Q: A helix at this site carries a tyrosine, next to a strand with an edge free for pairing. What protein is this, and how does the binder meet it?

The target is an EthD domain-containing protein from Gammaproteobacteria: MLRHQFGGDRAFYSYCFFDSWEQFAEINDSNEPAARASRQLYGDHSDHLVAVTEKNLTKMTPYVLMASYTFGPYLTDNEKRANAKVLFSAFDTAFGGCNMMEHFFGPEQAWYFVCGYDSYADFAKKVKAIGDIHENELADMKLDILEHTDDLMIRVK

The starting design is an 82-residue minibinder: SDDDEFITIHLDLDKEDDTMDVEAWLSVESEEELEEYLPLVRPNMVEVMRNLLDNPKIQVVSESIEEDDNDYLIRMLLKKIN

A: That tyrosine is the target's Tyr120, and the binder's first helix lies against it. The binder's first strand pairs through backbone hydrogen bonds with the target's stretch from Asp150 to Val156. All structures and outcomes here are computed predictions, with no experimental confirmation.

Q: Taking each binder mutant against the best design so far, what does Arg75 to Ala do?

A: It is predicted to be harmless, and is not kept. The pose shifts, but this fourth-strand position has no steady target contact with either side chain.

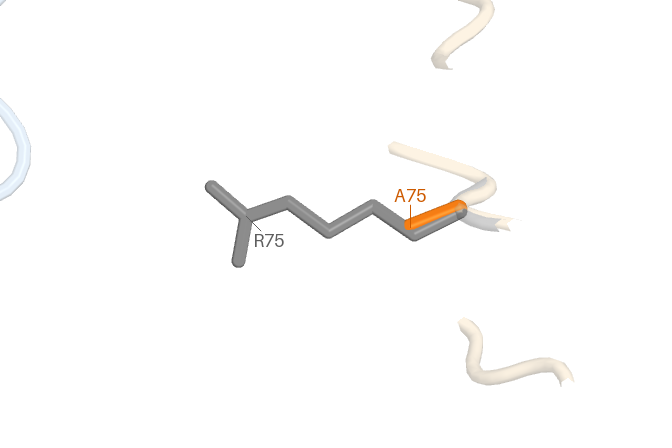
Arg75 to Ala, with old side chains gray, new ones orange and target residues blue in close-ups, though none is near enough here. In every panel, a dashed line is a polar contact in that particular model; a bond that most other predictions lack is treated as absent in the text.

Q: And Leu13 to Ile?

A: That is a predicted loss, leaving no reliable pose. This loop leucine has no steady hold on the target, so its contacts don't explain the result.

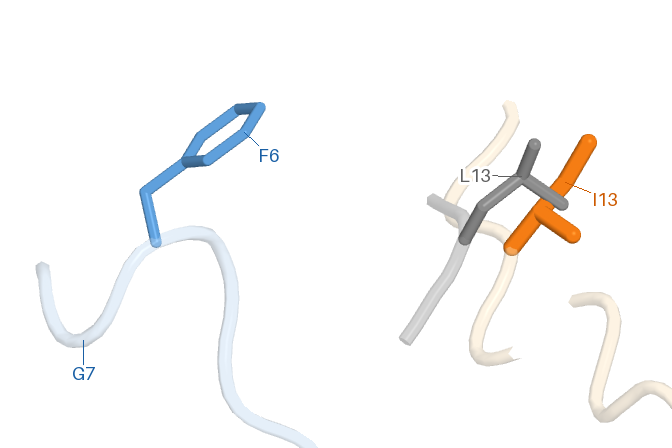
Leu13 to Ile, with the target's Phe6 and Gly7.

Q: What about Asn44 to Glu, in the first helix?

A: The mutant is predicted to bind more weakly, and its placement is uncertain. Asn44 hydrogen-bonds to the target's Tyr120 and rests against that ring and Ile154. A longer, charged side chain may fit poorly there.

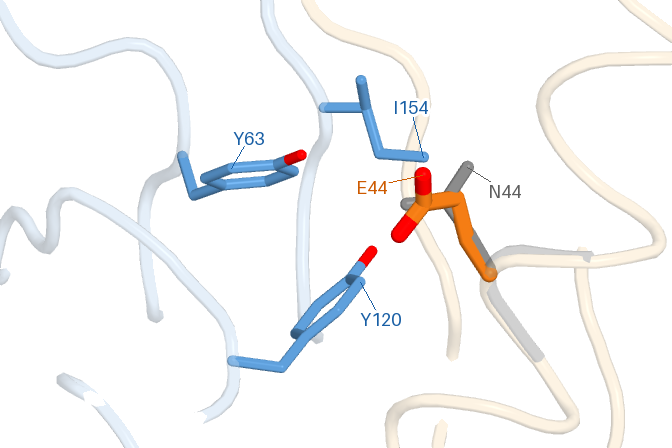
Asn44 to Glu, with the target's Tyr63, Tyr120 and Ile154.

Q: Thr8 to Arg, Leu11 to Trp and Leu52 to Arg together?

A: They are predicted to be harmful, with no dependable pose. Thr8 touches the target's Asp151 and Met153, Leu11 its Asp150 and Leu152, and Leu52 its Phe123 and Ala124. Added bulk or charge could disturb any of these.

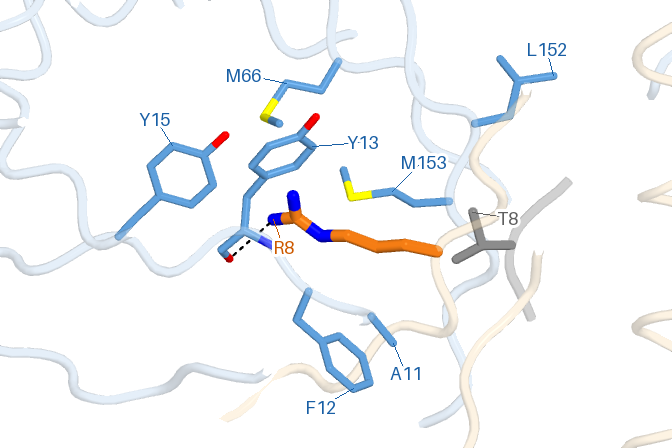
Thr8 to Arg, with the target's Phe12, Leu152 and Met153.

Q: How about Asn44 to Trp with Leu52 to Ile?

A: The pair brings a predicted loss and an unresolved binding mode. It changes the helix where it meets both Tyr120 and Phe123 on the target, and the effects can't be separated.

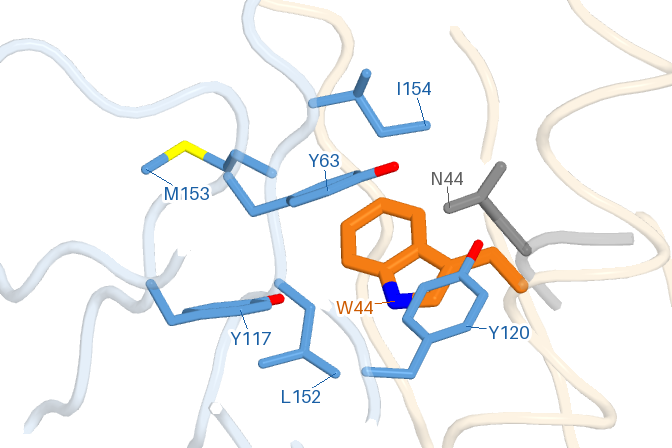
Asn44 to Trp, with the target's Tyr120, Leu152 and Ile154.

Q: Phe6 to Glu, Leu52 to Val and Leu73 to Tyr?

A: Weaker binding is predicted, without a trustworthy pose. Phe6, in the paired strand, covers the target's Val64, Met153, Ile154 and Arg155, a largely greasy patch that glutamate would probably suit badly. But valine also shortens the side chain facing the target's Phe123, so the cause is open. Leu73 has no steady contact.

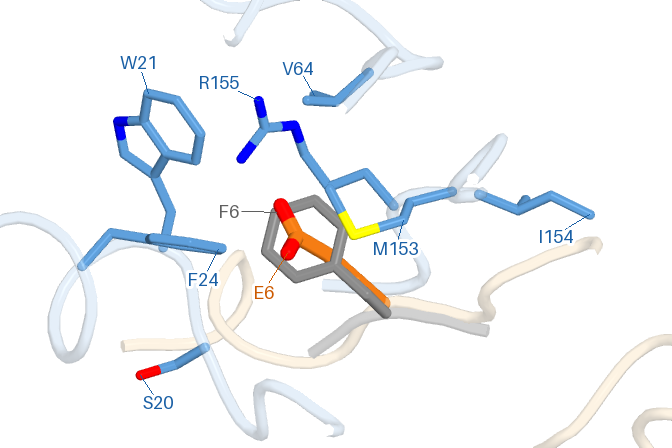
Phe6 to Glu, with the target's Val64, Met153 and Arg155.

Q: What of Ile7 to Leu, Leu13 to Glu and Glu47 to Arg?

A: This is a predicted loss, and no clear pose emerges. Ile7 pairs with the target's Ile154 and touches Val156, while Glu47 leans on its Tyr120. Leucine favors strands less than isoleucine does, but any of the replacements could be responsible.

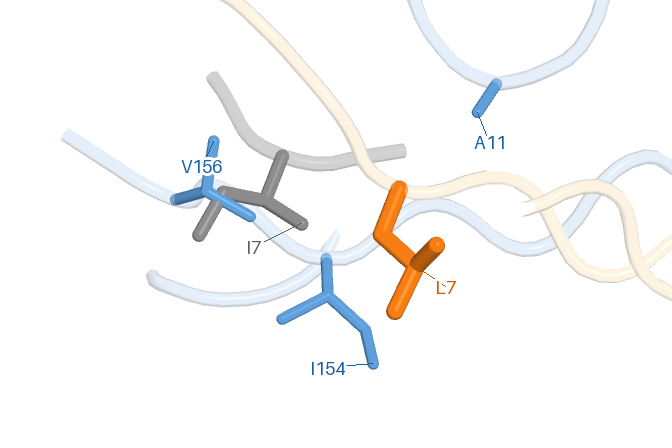
Ile7 to Leu, with the target's Ile154 and Val156.

Q: Glu5 to Asp, Phe6 to Val and Tyr37 to Glu?

A: The combination is predicted to be harmful, and the docking becomes doubtful. Glu5 pairs with the target's Val156, and Tyr37 lies against that valine. Removing the rings of Phe6 and Tyr37 may uncover too much hydrophobic surface.

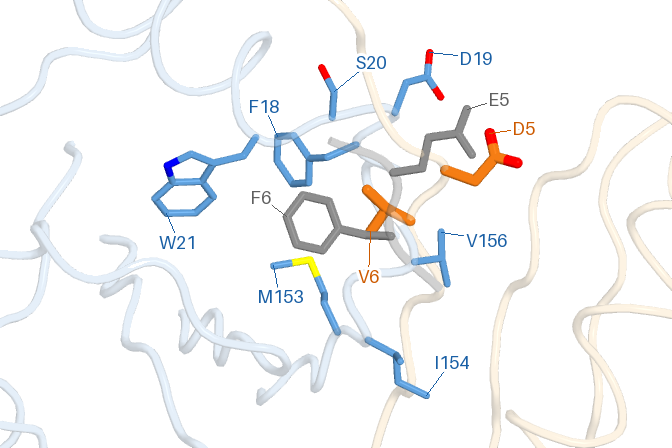
Phe6 to Val and Glu5 to Asp, with the target's Met153, Ile154 and Val156.

Q: Asp4 to Glu alone?

A: Predicted binding is essentially unchanged, so the starting design stays. Despite a shift in pose, either acid in this loop forms a salt bridge with the target's Arg155.

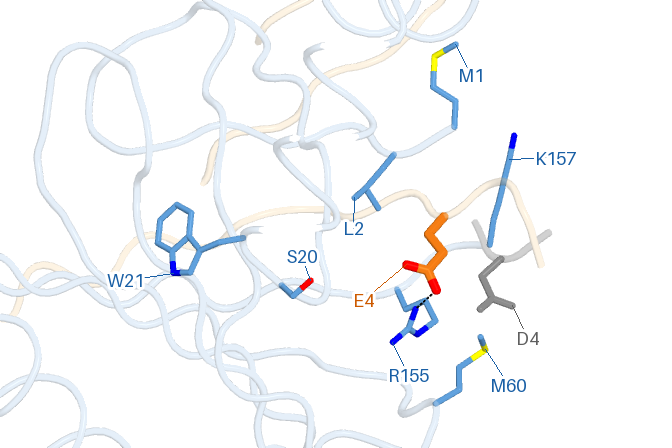
Asp4 to Glu, with the target's Arg155 and Lys157.

Q: Glu5 to Gln with Leu26 to Phe?

A: That gives a large predicted gain and becomes the best design so far. In an adjusted pose, Gln5 keeps the backbone bond to the target's Val156 and adds one to Lys157, which also gains salt bridges from the binder's Glu29 and Glu33. Position 26, in the second strand, has no steady target contact before or after. Longer strand pairing may help, though neither replacement is tested alone.

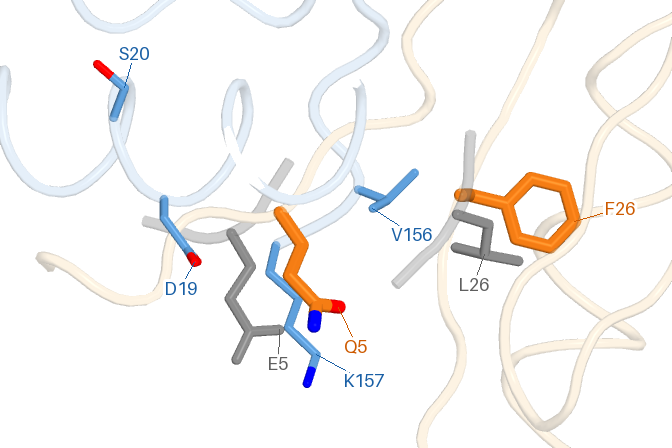
Glu5 to Gln and Leu26 to Phe, with the target's Val156 and Lys157.

Q: On that design, what does Leu40 to Phe do?

A: It is predicted to bind more weakly. Leu40, in the first helix, only grazes the target's Val156. The ring reaches Ile154 instead, but the pose moves: the binder's Phe6 and Ile9 lose their packing on Ile154, and Ile9 also leaves Leu152. The added bulk seems to displace the paired strand.

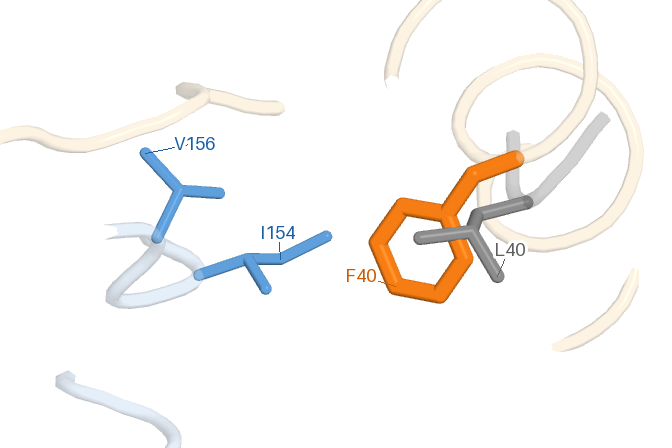
Leu40 to Phe, with the target's Ile154 and Val156.

Q: Asp3 to Ser, Glu29 to Asp and Leu73 to Met?

A: A predicted loss follows. Ser3 gives up a faint contact with the target's Lys157, and Asp29, perhaps too short, loses the salt bridge to it. Met73 trades a brush with the target's Arg10 for packing on the target's Phe6. As the pose shifts, the binder's own Phe6 and Ile9 slip off the target's Ile154.

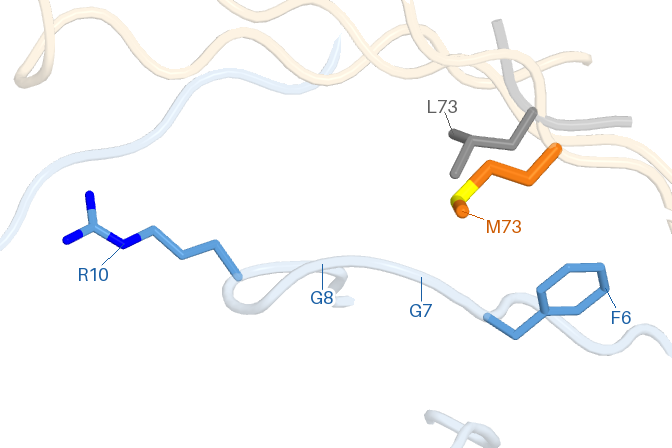
Leu73 to Met, with the target's Phe6 and Arg10.

Q: Phe6 to Ile with Leu52 to Phe?

A: The predicted loss is large, and no credible pose remains. Isoleucine may not cover the target's Val64 and Met153 as the ring does, or Phe52 may crowd its Phe123.

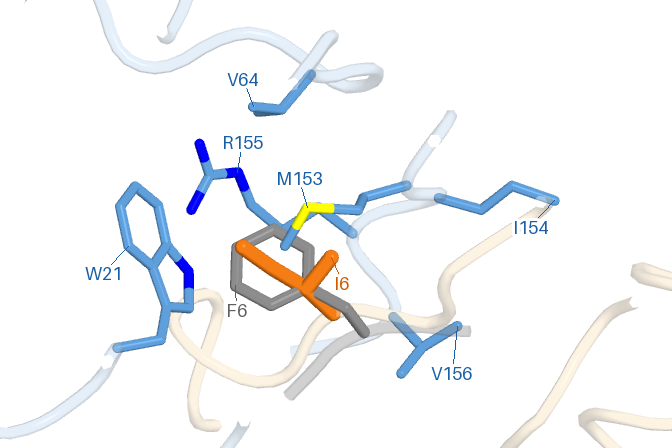
Phe6 to Ile, with the target's Val64, Met153 and Ile154.

Q: Phe6 to Asn, Trp25 to Val and Met45 to Phe?

A: This mutant is predicted to bind far more weakly and can't be placed reliably. Besides the Phe6 ring, it loses Trp25, which now lies against the target's Arg3 and Ser14. Met45 has no steady target contact. Losing aromatic surface is a plausible cause.

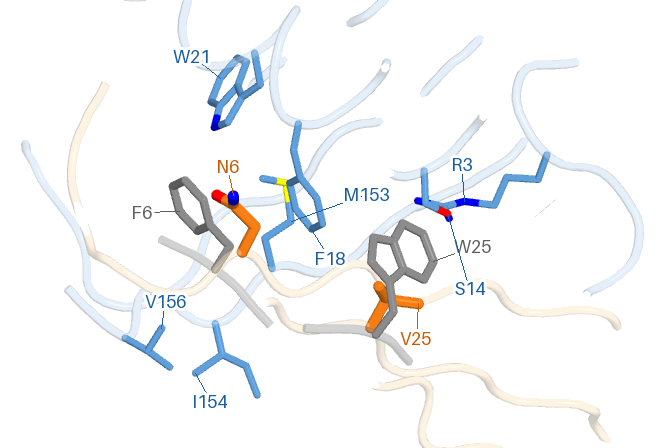
Phe6 to Asn and Trp25 to Val, with the target's Arg3, Ser14 and Met153.

Q: What does His10 to Arg do in the paired strand?

A: It is predicted to be helpful, and is carried forward. His10 hydrogen-bonds to the target's Arg3 and Asp151. Arginine gives up Arg3, stays against Thr149 and forms a salt bridge with Asp151. That charge pairing probably outweighs what the shifted pose costs, including the bridge from the binder's Glu29 to the target's Lys157.

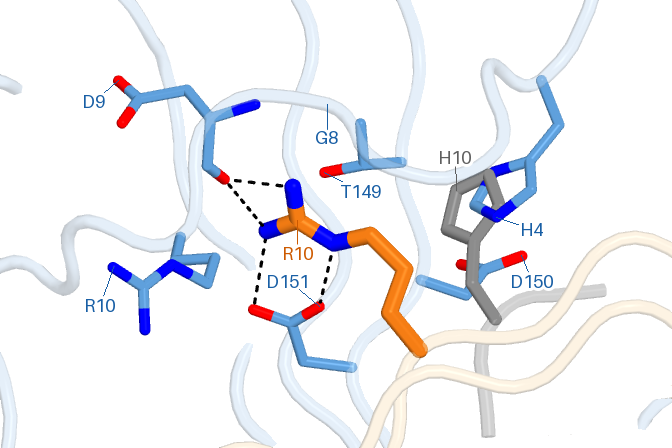
His10 to Arg, with the target's Thr149, Asp150 and Asp151.

Q: Asp2 to Asn, Asp4 to Glu and Val48 to Leu?

A: Tighter binding is predicted, and all are kept. Position 2 remains without steady contact, and Glu4 preserves the bridge to the target's Arg155. Leu48 retains valine's contacts with the target's Tyr120 and Leu152 and also reaches Phe123. As the pose adjusts, the binder's Leu13 meets Phe123 and Asp150 and its Trp25 meets Asp151, while its Ile9 leaves Ile154. Fuller hydrophobic packing is a likely explanation, but Leu48 is not tested alone.

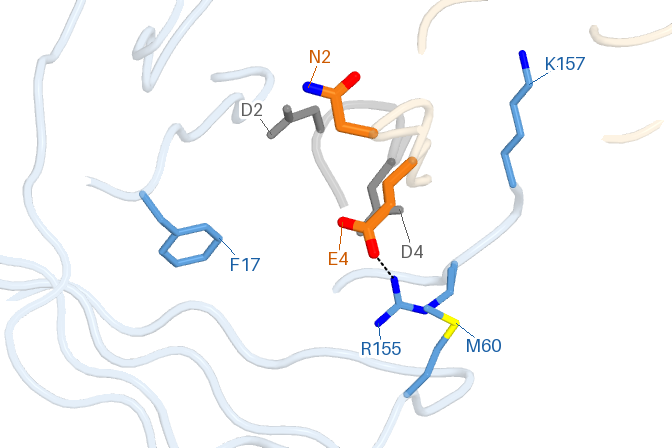
Asp4 to Glu and Asp2 to Asn, with the target's Arg155 and Lys157.

Q: And Asn44 to Trp by itself?

A: It causes a large predicted loss. Tryptophan still touches the target's Tyr120 and Ile154, but the hydrogen bond to Tyr120 disappears. The binder's Leu13 also leaves the target's Phe123 and Asp150, and its Asn51 leaves Ala121. Together with the glutamate result, this suggests a spot for a small, neutral hydrogen-bonding group.

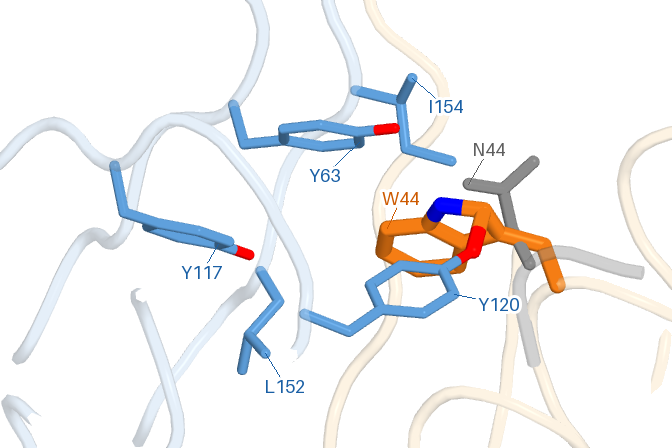
Asn44 to Trp, with the target's Tyr120, Leu152 and Ile154.

Q: Which design is best overall?

A: The one combining Asp2 to Asn, Asp4 to Glu, Glu5 to Gln, His10 to Arg, Leu26 to Phe and Val48 to Leu. It has a confidently modelled interface and is predicted to bind far more tightly than the start.

Its sequence is: SNDEQFITIRLDLDKEDDTMDVEAWFSVESEEELEEYLPLVRPNMVELMRNLLDNPKIQVVSESIEEDDNDYLIRMLLKKIN

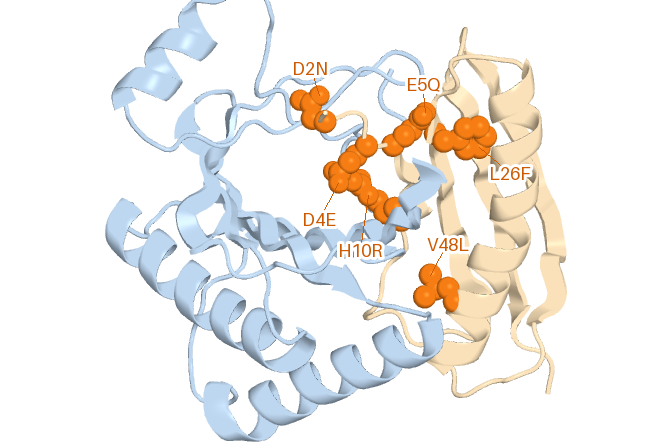
The final complex, with the target pale blue, the binder pale orange and side chains that differ from the start as orange spheres.

Q: What does this target want from a binder?

A: The predictions favor a strand paired with the target from Leu152 to Lys157, with Gln5 at one end and hydrophobic Phe6, Ile7 and Ile9 along it. They favor complementary charges around that strand: binder acids at positions 4 and 33 for the target's Arg155 and Lys157, and arginine at position 10 for its Asp151.

On the binder's helix, they favor Asn44 bonded to the target's Tyr120, with leucines at 48 and 52 against Phe123, joined by Leu13 from the loop. The binder's Trp25 adds a broad contact with the target's Arg10, Phe12 and Asp151.

They disfavor a bulky ring at binder position 40 or 44, glutamate at 44 and isoleucine at 13. Every mutant replacing the binder's Phe6 or Leu52 also shows a predicted loss, though always alongside other replacements, so keeping those residues is a cautious inference.